The target is an ArnR1-like winged helix-turn-helix domain-containing protein from Nitrososphaera, or possibly one domain of it.

Target sequence: MQKMTAGRRKSKRNKLEIYATILEVIRLGTDRITRISYGVGVPLDRLNVMASDLCSFGLARKMADDEGTRYSITPRGSEFLDTYWKMKGFLEIMGDGEY

Starting antibody Fv, numbered sequentially along each chain: VH: QVQLQESGPGLVKPSQTLSLTCTVSGYSITSGYDWNWIRQHPGKGLEWIGYIDSDGSIDYNPSLKSRVTISRDTSKNQFSLKLSSVTAADTAVYYCAREDREESYWGQGTLVTVSS VL: DVVMTQSPLSLPVTLGQPASISCRSSQSLSLTFGNNFLEWFQQRPGQSPRLLIYGASNRASGVPDRFSGSGSGTDFTLKISRVEAEDVGVYYCYQGLFYSLTFGQGTKLEIK

Here is the predicted structure of the unmutated complex.
């Protein structure tokens, strides 16, 4: 059972923000899973799960060759990312809780 | 107690292949992170050569890609660098390093001189 | 490739005085929400590089509080509030966000 508790030392990032950050990093050209994990600041095992989610949602794509695997953003993924940025801007104006 | 140590010949003749091995202790090279080769020229500072990650995926510096091969031997917890067709411009101290977001672990470095 | 440009390349400093090193990247190293992907390394004479600052402004473990980093986007600064003799060495800015991973040219700090 995964649970976030109020008052923990580190700030909680909501799952949508982590997905958006993964897509932003990939769209910028950082497409190896360990580099994405570095850029997003999420442990590799959790990032593997979330990257797989993004692929199943059609927001990202996993590709492989003889030098390894890479991720790319899809057109729907770019649309999701742009929509998230717009929504978050409104939420910050409203002073909502953490994401 | 993560430790990285470079090994290999310190002198290589022009046109030959430079070959180095990094032995890692205290952490498995398949468990996470990028395992990097970085070199330092006396006059040019630090230059990233490439990495092999914990999944075995590889990226190289585009300026070196045609001459560089990085590989690993997971049973010995080692990763290796081969740089072909060397010239005097490849004389440098060569480091292996594990890149962490909030910490870094580097070998002591090994000088490789390319000279006839 | 992202080009990392440091200034000055040579920095003579009197003991106890402040020092400041600038790094400029050819692309923004800031993600839309929060993160700045700029690191500073210190290399003392005869030693391997050591991480000083990550995320532009966070001190790595064991780094004295006289070291501080700041900046965002393409412009970043490393400051030493009071230079000590042990601070002699070469300082590099670094970005590991974009392919290819790149360092600045280095700034050699010396006591004059």
């Amino acid at each position: 059972m995964q649970k976030m508790t109020a008052g923990r030392r580190k700030s909680k990032r909501n799952k949508l923000e982590i997905y958006a950050t993964i897509l932003e990093v990939i769209r910028l050209g950082t497409d190896r899973i360990t580099r994405i994990s570095y850029g997003v600041g999420v442990p590799l095992d959790r990032l593997n799960v979330m990257a797989s989610d993004l692929c199943s949602f059609g927001l990202a794509r996993k590709m492989a060759d003889d030098e390894g695997t890479r991720y790319s953003i899809t057109p729907r993924g770019s649309e999701f990312l742009d929509t998230y940025w717009k929504m978050k801007g409104f939420l910050e104006i409203m002073g909502d809780g953490e994401y | 107690q993560v430790q990285l140590q470079e090994s290999g010949p310190g002198l290589v003749k022009p046109s030959q292949t430079l070959s180095l091995t990094c032995t890692v202790s205290g952490y498995s090279i398949t468990s996470g992170y990028d395992w990097n080769w970085i070199r330092q020229h006396p006059g040019k500072g630090l230059e990233w050569i490439g990495y092999i990650d914990s999944d075995g995926s590889i990226d190289y510096n585009p300026s070196l890609k045609s001459r560089v091969t990085i590989s690993r031997d997971t049973s010995k917890n080692q990763f290796s660098l081969k740089l072909s067709s060397v010239t005097a411009a490849d004389t440098a101290v060569y480091y292996c390093a594990r890149e962490d977001r909030e910490e870094s672990y580097w070998g002591q470095g090994t000088l490789v001189t390319v000279s006839s | 490739d992202v080009v990392m440009t440091q200034s000055p390349l040579s920095l003579p400093v009197t003991l106890g005085q402040p020092a400041s090193i600038s790094c400029r990247s050819s692309q923004s190293l800031s993600l839309t929400f929060g993160n700045n992907f700029l690191e500073w390394f210190q290399q003392r004479p005869g030693q391997s590089p050591r991480l000083l600052i990550y995320g532009a402004s966070n001190r790595a473990s064991g780094v004295p509080d006289r070291f501080s980093g700041s900046g965002s986007g393409t412009d970043f600064t490393l400051k030493i509030s009071r230079v000590e003799a042990e601070d002699v060495g070469v300082y590099y800015c670094y970005q590991g966000l974009f392919y290819s991973l790149t360092f600045g040219q280095g700034t050699k700090l010396e006591i004059k």

All structures here are computed, and every gain, loss or tie in binding is an estimate rather than a measurement.

## Step 1: heavy-chain D59N, light-chain L101N

With both replacements in place, predicted binding falls sharply. In the parent, heavy-chain D59 forms salt bridges with target R32 and R70, and light-chain L101 lies against target R35. The variant cannot be placed reliably, so losing either the charge or the nonpolar contact could be responsible.

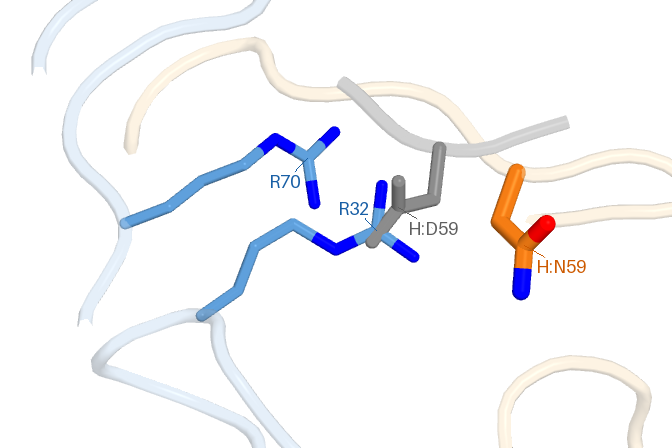
Heavy-chain D59N near target R32 and R70, with the old side chain gray, the new one orange and target residues blue. These views use one predicted model apiece and draw its polar contacts as dashes; some don't hold up in repeat predictions, and the text doesn't count them.

## Step 2: light-chain N35D, light-chain G96D

The binder with these replacements is predicted to underperform the parent by far. Light-chain D96 keeps the backbone hydrogen bond to target R35 and adds one to target Y38, but light-chain E39 loses its own bond to Y38. Light-chain position 35 stays peripheral. Two added acids may disturb the polar network around that tyrosine.

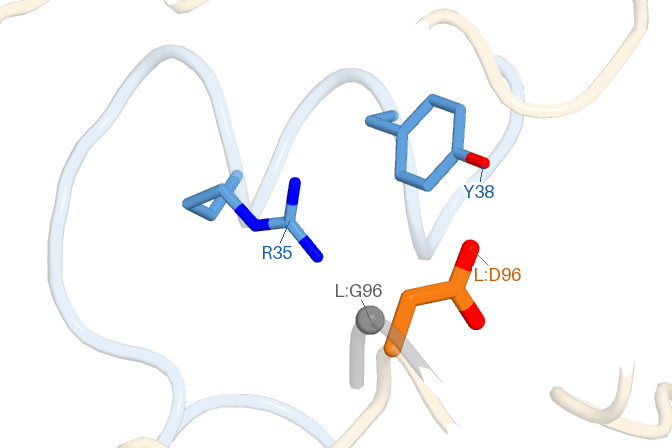
Light-chain G96D beside target R35 and Y38.

## Step 3: heavy-chain S54N, heavy-chain S57R

Once this pair is introduced, binding is expected to decrease. Heavy-chain position 54 still only grazes the target. Heavy-chain R57 keeps the serine's hydrogen bond to the target T69 backbone but brings positive charge near target R32. Neighboring heavy-chain I58 loses its backbone bonds to target R32 and E67, suggesting that the loop fits less well.

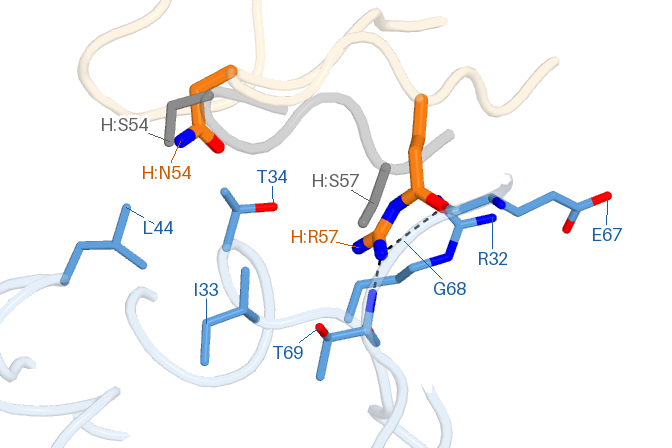
Heavy-chain S57R and S54N with target R32, T34, L44 and E67 to T69.

## Step 4: heavy-chain S57Y, light-chain F98S

These replacements yield a much looser predicted binder, with no dependable model of the complex. Tyrosine may crowd the place where heavy-chain S57 meets target R32 and T69, while serine removes the light-chain ring that rests on target L28.

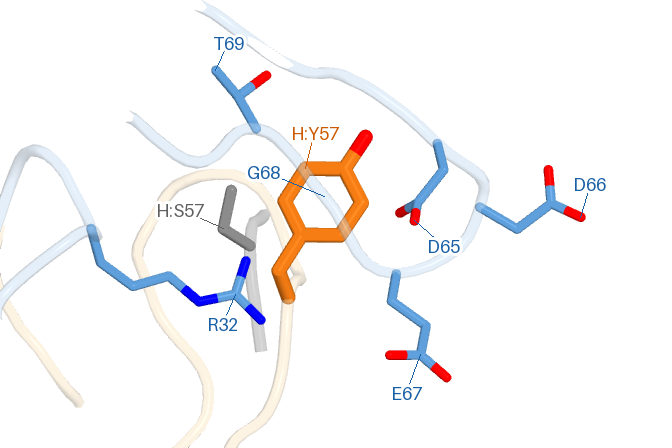
Heavy-chain S57Y near target R32 and D65 to T69.

## Step 5: heavy-chain D59Y, heavy-chain E99L

With these two in place, predicted binding drops steeply. Heavy-chain Y59 touches target R32 but cannot replace the salt bridges to R32 and R70. Heavy-chain L99 gives up the bridge to target R35 and makes no lasting contact. As in step 1, the arginine-rich surface appears to need acidic partners.

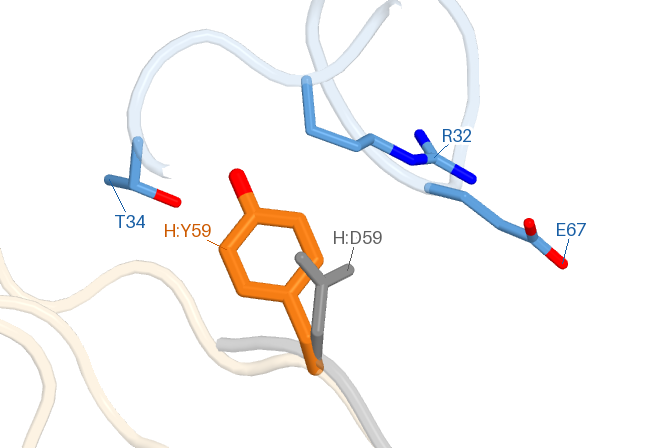
Heavy-chain D59Y with target R32, T34 and E67, the old binder laid onto the new pose.

## Step 6: light-chain F33W, light-chain Y94R

The binder with this pair is expected to fall far short of the parent, and its placement is uncertain. Light-chain F33 sits against target Y84, W85 and K88, where tryptophan may be too bulky. Light-chain Y94 only skirts target R35 and Y38, but an arginine there could repel R35.

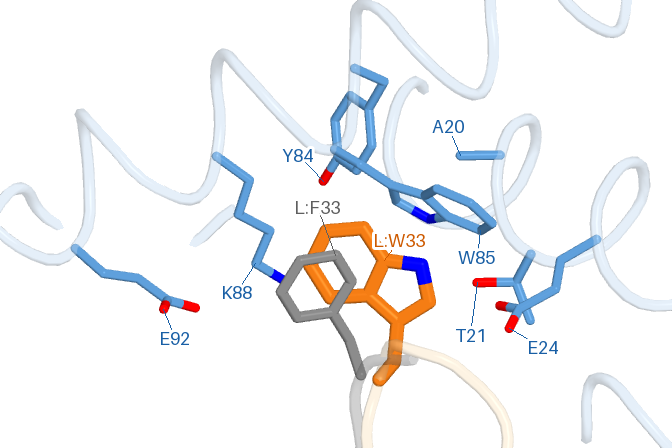
Light-chain F33W near target Y84, W85 and K88, the variant laid onto the parent's pose.

## Step 7: light-chain F33S, light-chain G96M

Once both are made, binding is expected to stay about level. Light-chain S33 retains only the contact with target W85. Light-chain M96 trades a backbone hydrogen bond for packing against target R35 and Y38. The phenylalanine looks dispensable, although methionine may be compensating. The parent is kept.

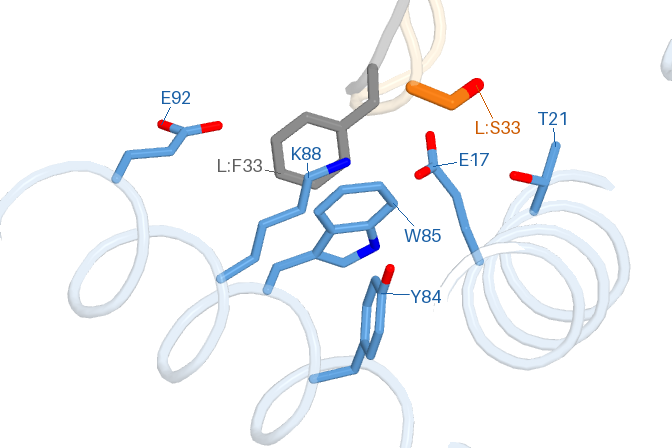
Light-chain F33S beside target Y84, W85 and K88.

## Step 8: heavy-chain G32P, heavy-chain I58V

This pair yields a binder predicted to be roughly equivalent to the parent. Heavy-chain P32 gains contact with target L44, while heavy-chain D53 loses its hydrogen bond to target T34. Heavy-chain V58 keeps both bonds to target R32 and E67, as suits a position that works through its backbone. Neither replacement is kept.

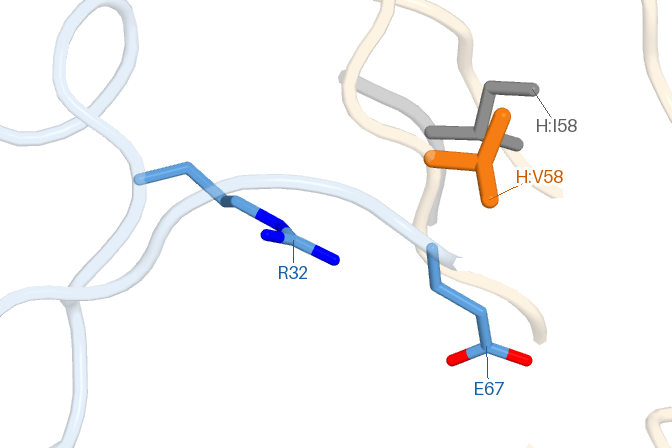
Heavy-chain I58V with target R32 and E67.

## Step 9: light-chain F33N, light-chain Y99N

With the two asparagines in place, predicted binding rises. Light-chain N33 gives up the ring's packing and only brushes target E17, T21 and W85. Light-chain N99 hydrogen-bonds to the target G29 backbone, whereas tyrosine had no consistent contact. A short amide plausibly suits this exposed loop, though the two effects cannot be separated. This variant becomes the parent.

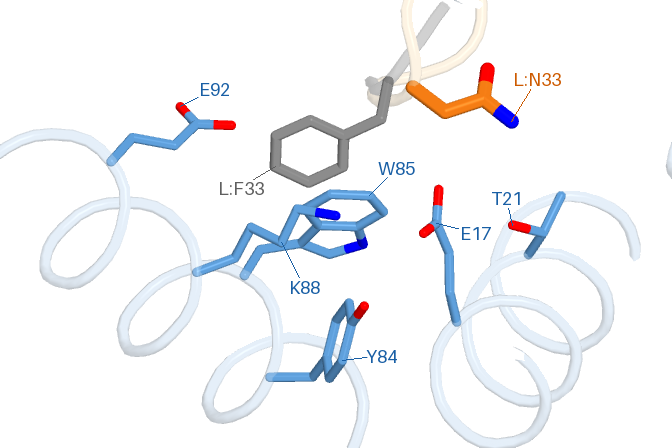
Light-chain F33N among target E17, T21, Y84, W85 and K88.

## Step 10: heavy-chain S57K, light-chain F37L

The binder with these replacements is predicted to roughly match the parent. Heavy-chain K57 exchanges contacts with target R32 and T69 for one with G68. Light-chain L37 still meets target G39 but no longer Y38. The contacts do not explain why these losses are tolerated. The parent is unchanged.

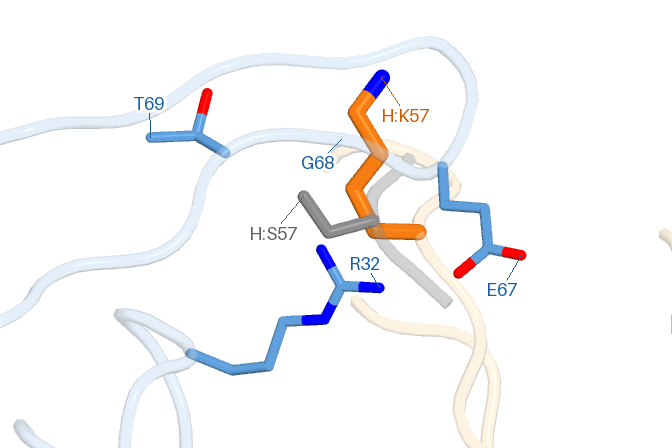
Heavy-chain S57K near target R32, G68 and T69.

## Step 11: heavy-chain D34Y, heavy-chain D53N

Once these are introduced, binding is expected to decrease greatly. Heavy-chain Y34 lies against target T34 and R35 and bonds to the T34 backbone, but the salt bridge to R35 is gone. Heavy-chain N53 loses the aspartate's hydrogen bond to T34. The binder shifts on the target, perhaps to accommodate the ring.

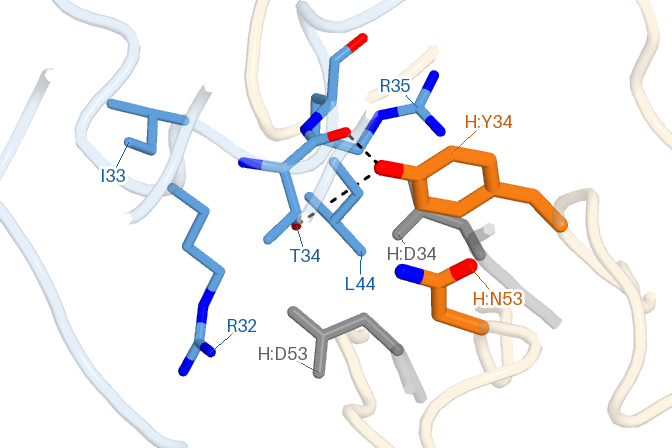
Heavy-chain D34Y and D53N around target T34, R35 and L44.

## Step 12: heavy-chain S57D, light-chain N99E

These replacements yield a far weaker predicted binder. Light-chain E99 loses the bond to target G29 and sits close to the like-charged target D31. Heavy-chain D57 touches only target G68. The salt bridges also rearrange: heavy-chain D34 releases target R35, and heavy-chain D59 swaps target R70 for R35. Repulsion near D31 is a plausible contributor.

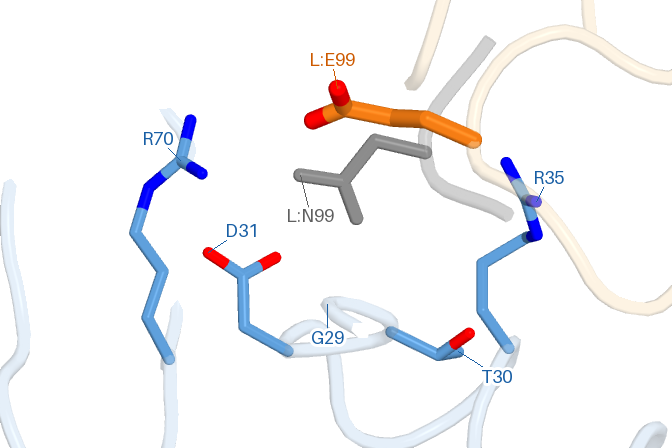
Light-chain N99E with target G29, T30, D31, R35 and R70.

## Step 13: heavy-chain Y51Q, heavy-chain S57D

With this pair in place, predicted binding falls. Heavy-chain D57 now forms a salt bridge with target R32 but lacks the bond to target T69. Heavy-chain Q51 hardly reaches target R35, which the tyrosine lay against. The new bridge apparently cannot offset these losses.

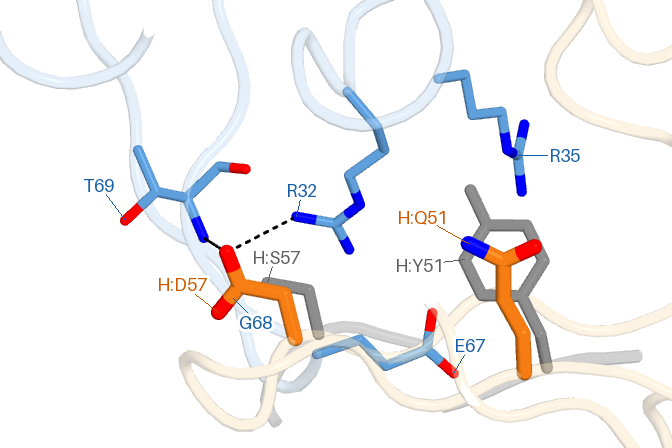
Heavy-chain S57D and Y51Q with target R32, R35, G68 and T69.

## Step 14: heavy-chain S54V, heavy-chain S57T

The binder with both replacements is predicted to underperform the parent. Heavy-chain V54 gains contact with target T34 and L44, and heavy-chain T57 touches target R32 and G68. However, the loop's hydrogen bonds to target T34, E67 and T69 disappear. Branched side chains may distort it, though similar losses are tolerated in step 10.

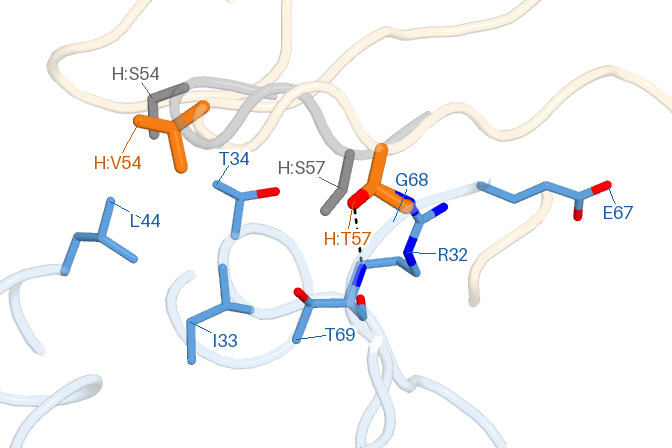
Heavy-chain S57T and S54V with target R32, T34, L44 and E67 to T69.

## Step 15: heavy-chain S104H, light-chain F37L

Once these two are made, binding is expected to increase. Heavy-chain position 104 has no persistent target contact before or after, and light-chain L37 again meets only target G39. The contacts do not account for the gain. Leucine also features in the neutral step 10, but with a different partner, so neither replacement can be credited alone. This variant becomes the parent.

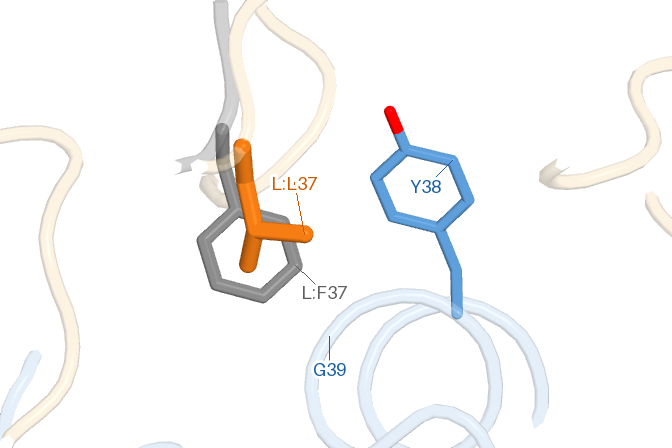
Light-chain F37L beside target Y38 and G39.

## Step 16: heavy-chain D34S, light-chain T32S

This pair yields a binder predicted to be on a par with the parent. Heavy-chain S34 hydrogen-bonds to target T34 and R35, so a small polar group seems able to stand in for the acid. Light-chain S32 keeps the hydroxyl, the bonds to target E24 and the contact with target W85. The parent is retained.

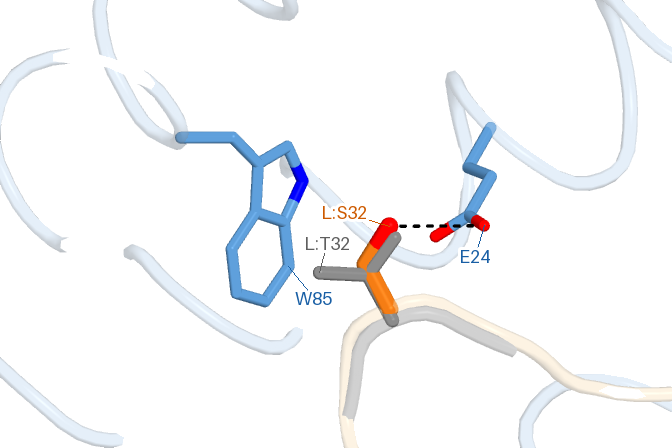
Light-chain T32S with target E24 and W85.

## Step 17: heavy-chain D55S, light-chain L31Y

With both in place, predicted binding declines. Heavy-chain position 55 loses a marginal contact with target I33. Light-chain Y31 extends the leucine's contacts with target E24 and V25 to L28 and G39. Meanwhile, light-chain E39 loses its bond to target Y38, and light-chain N99 loses one that the parent makes to the target D31 backbone. The larger ring may displace these neighbors.

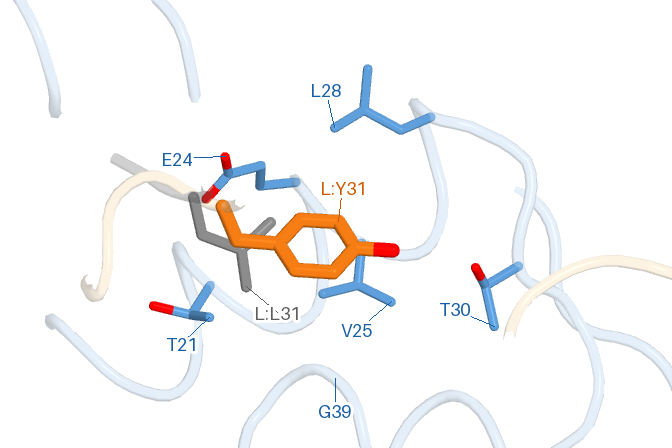
Light-chain L31Y among target E24, V25, L28 and G39.

## What the predictions favor

The best design comes from step 15 and carries heavy-chain S104H with light-chain F33N, F37L and Y99N. It is predicted to bind better than the start, with a confidently modelled interface.

Final sequence: VH: QVQLQESGPGLVKPSQTLSLTCTVSGYSITSGYDWNWIRQHPGKGLEWIGYIDSDGSIDYNPSLKSRVTISRDTSKNQFSLKLSSVTAADTAVYYCAREDREEHYWGQGTLVTVSS VL: DVVMTQSPLSLPVTLGQPASISCRSSQSLSLTNGNNLLEWFQQRPGQSPRLLIYGASNRASGVPDRFSGSGSGTDFTLKISRVEAEDVGVYYCYQGLFNSLTFGQGTKLEIK

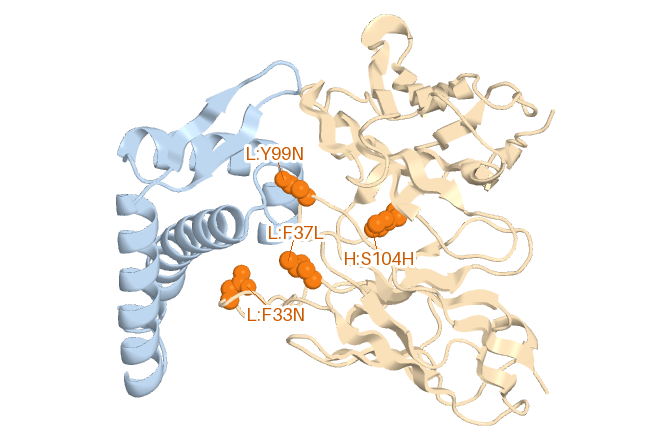
The final complex, with the target pale blue, the binder pale orange and side chains that differ from the start as orange spheres.

Since all replacements come in pairs, preferences at single positions remain inferences. The predictions favor acids facing the target's arginines: heavy-chain D59 for R32 and R70, and heavy-chain E99 for R35. Target R35 is also flanked by heavy-chain Y51 and light-chain L101, and heavy-chain position 34 suits a small polar partner for target T34 and R35. Serine remains the safest choice at heavy-chain 57, beside the backbone bonds from position 58, which accepts isoleucine or valine.

On the light chain, the models favor leucine at 31 and phenylalanine at 98 against target V25 and L28, and a hydroxyl at 32 for target E24. They also favor keeping the bond from light-chain E39 to target Y38, and a neutral amide at light-chain 99, which ends up hydrogen-bonded to target D31. Light-chain 33 and 37 need not be aromatic.

The predictions argue against removing the acids at heavy-chain 59 and 99, adding acids at light-chain 96 or 99, and placing larger rings at heavy-chain 34 or 57 or light-chain 31 or 33. Extra contacts tend not to help when they come at the cost of existing hydrogen bonds and salt bridges.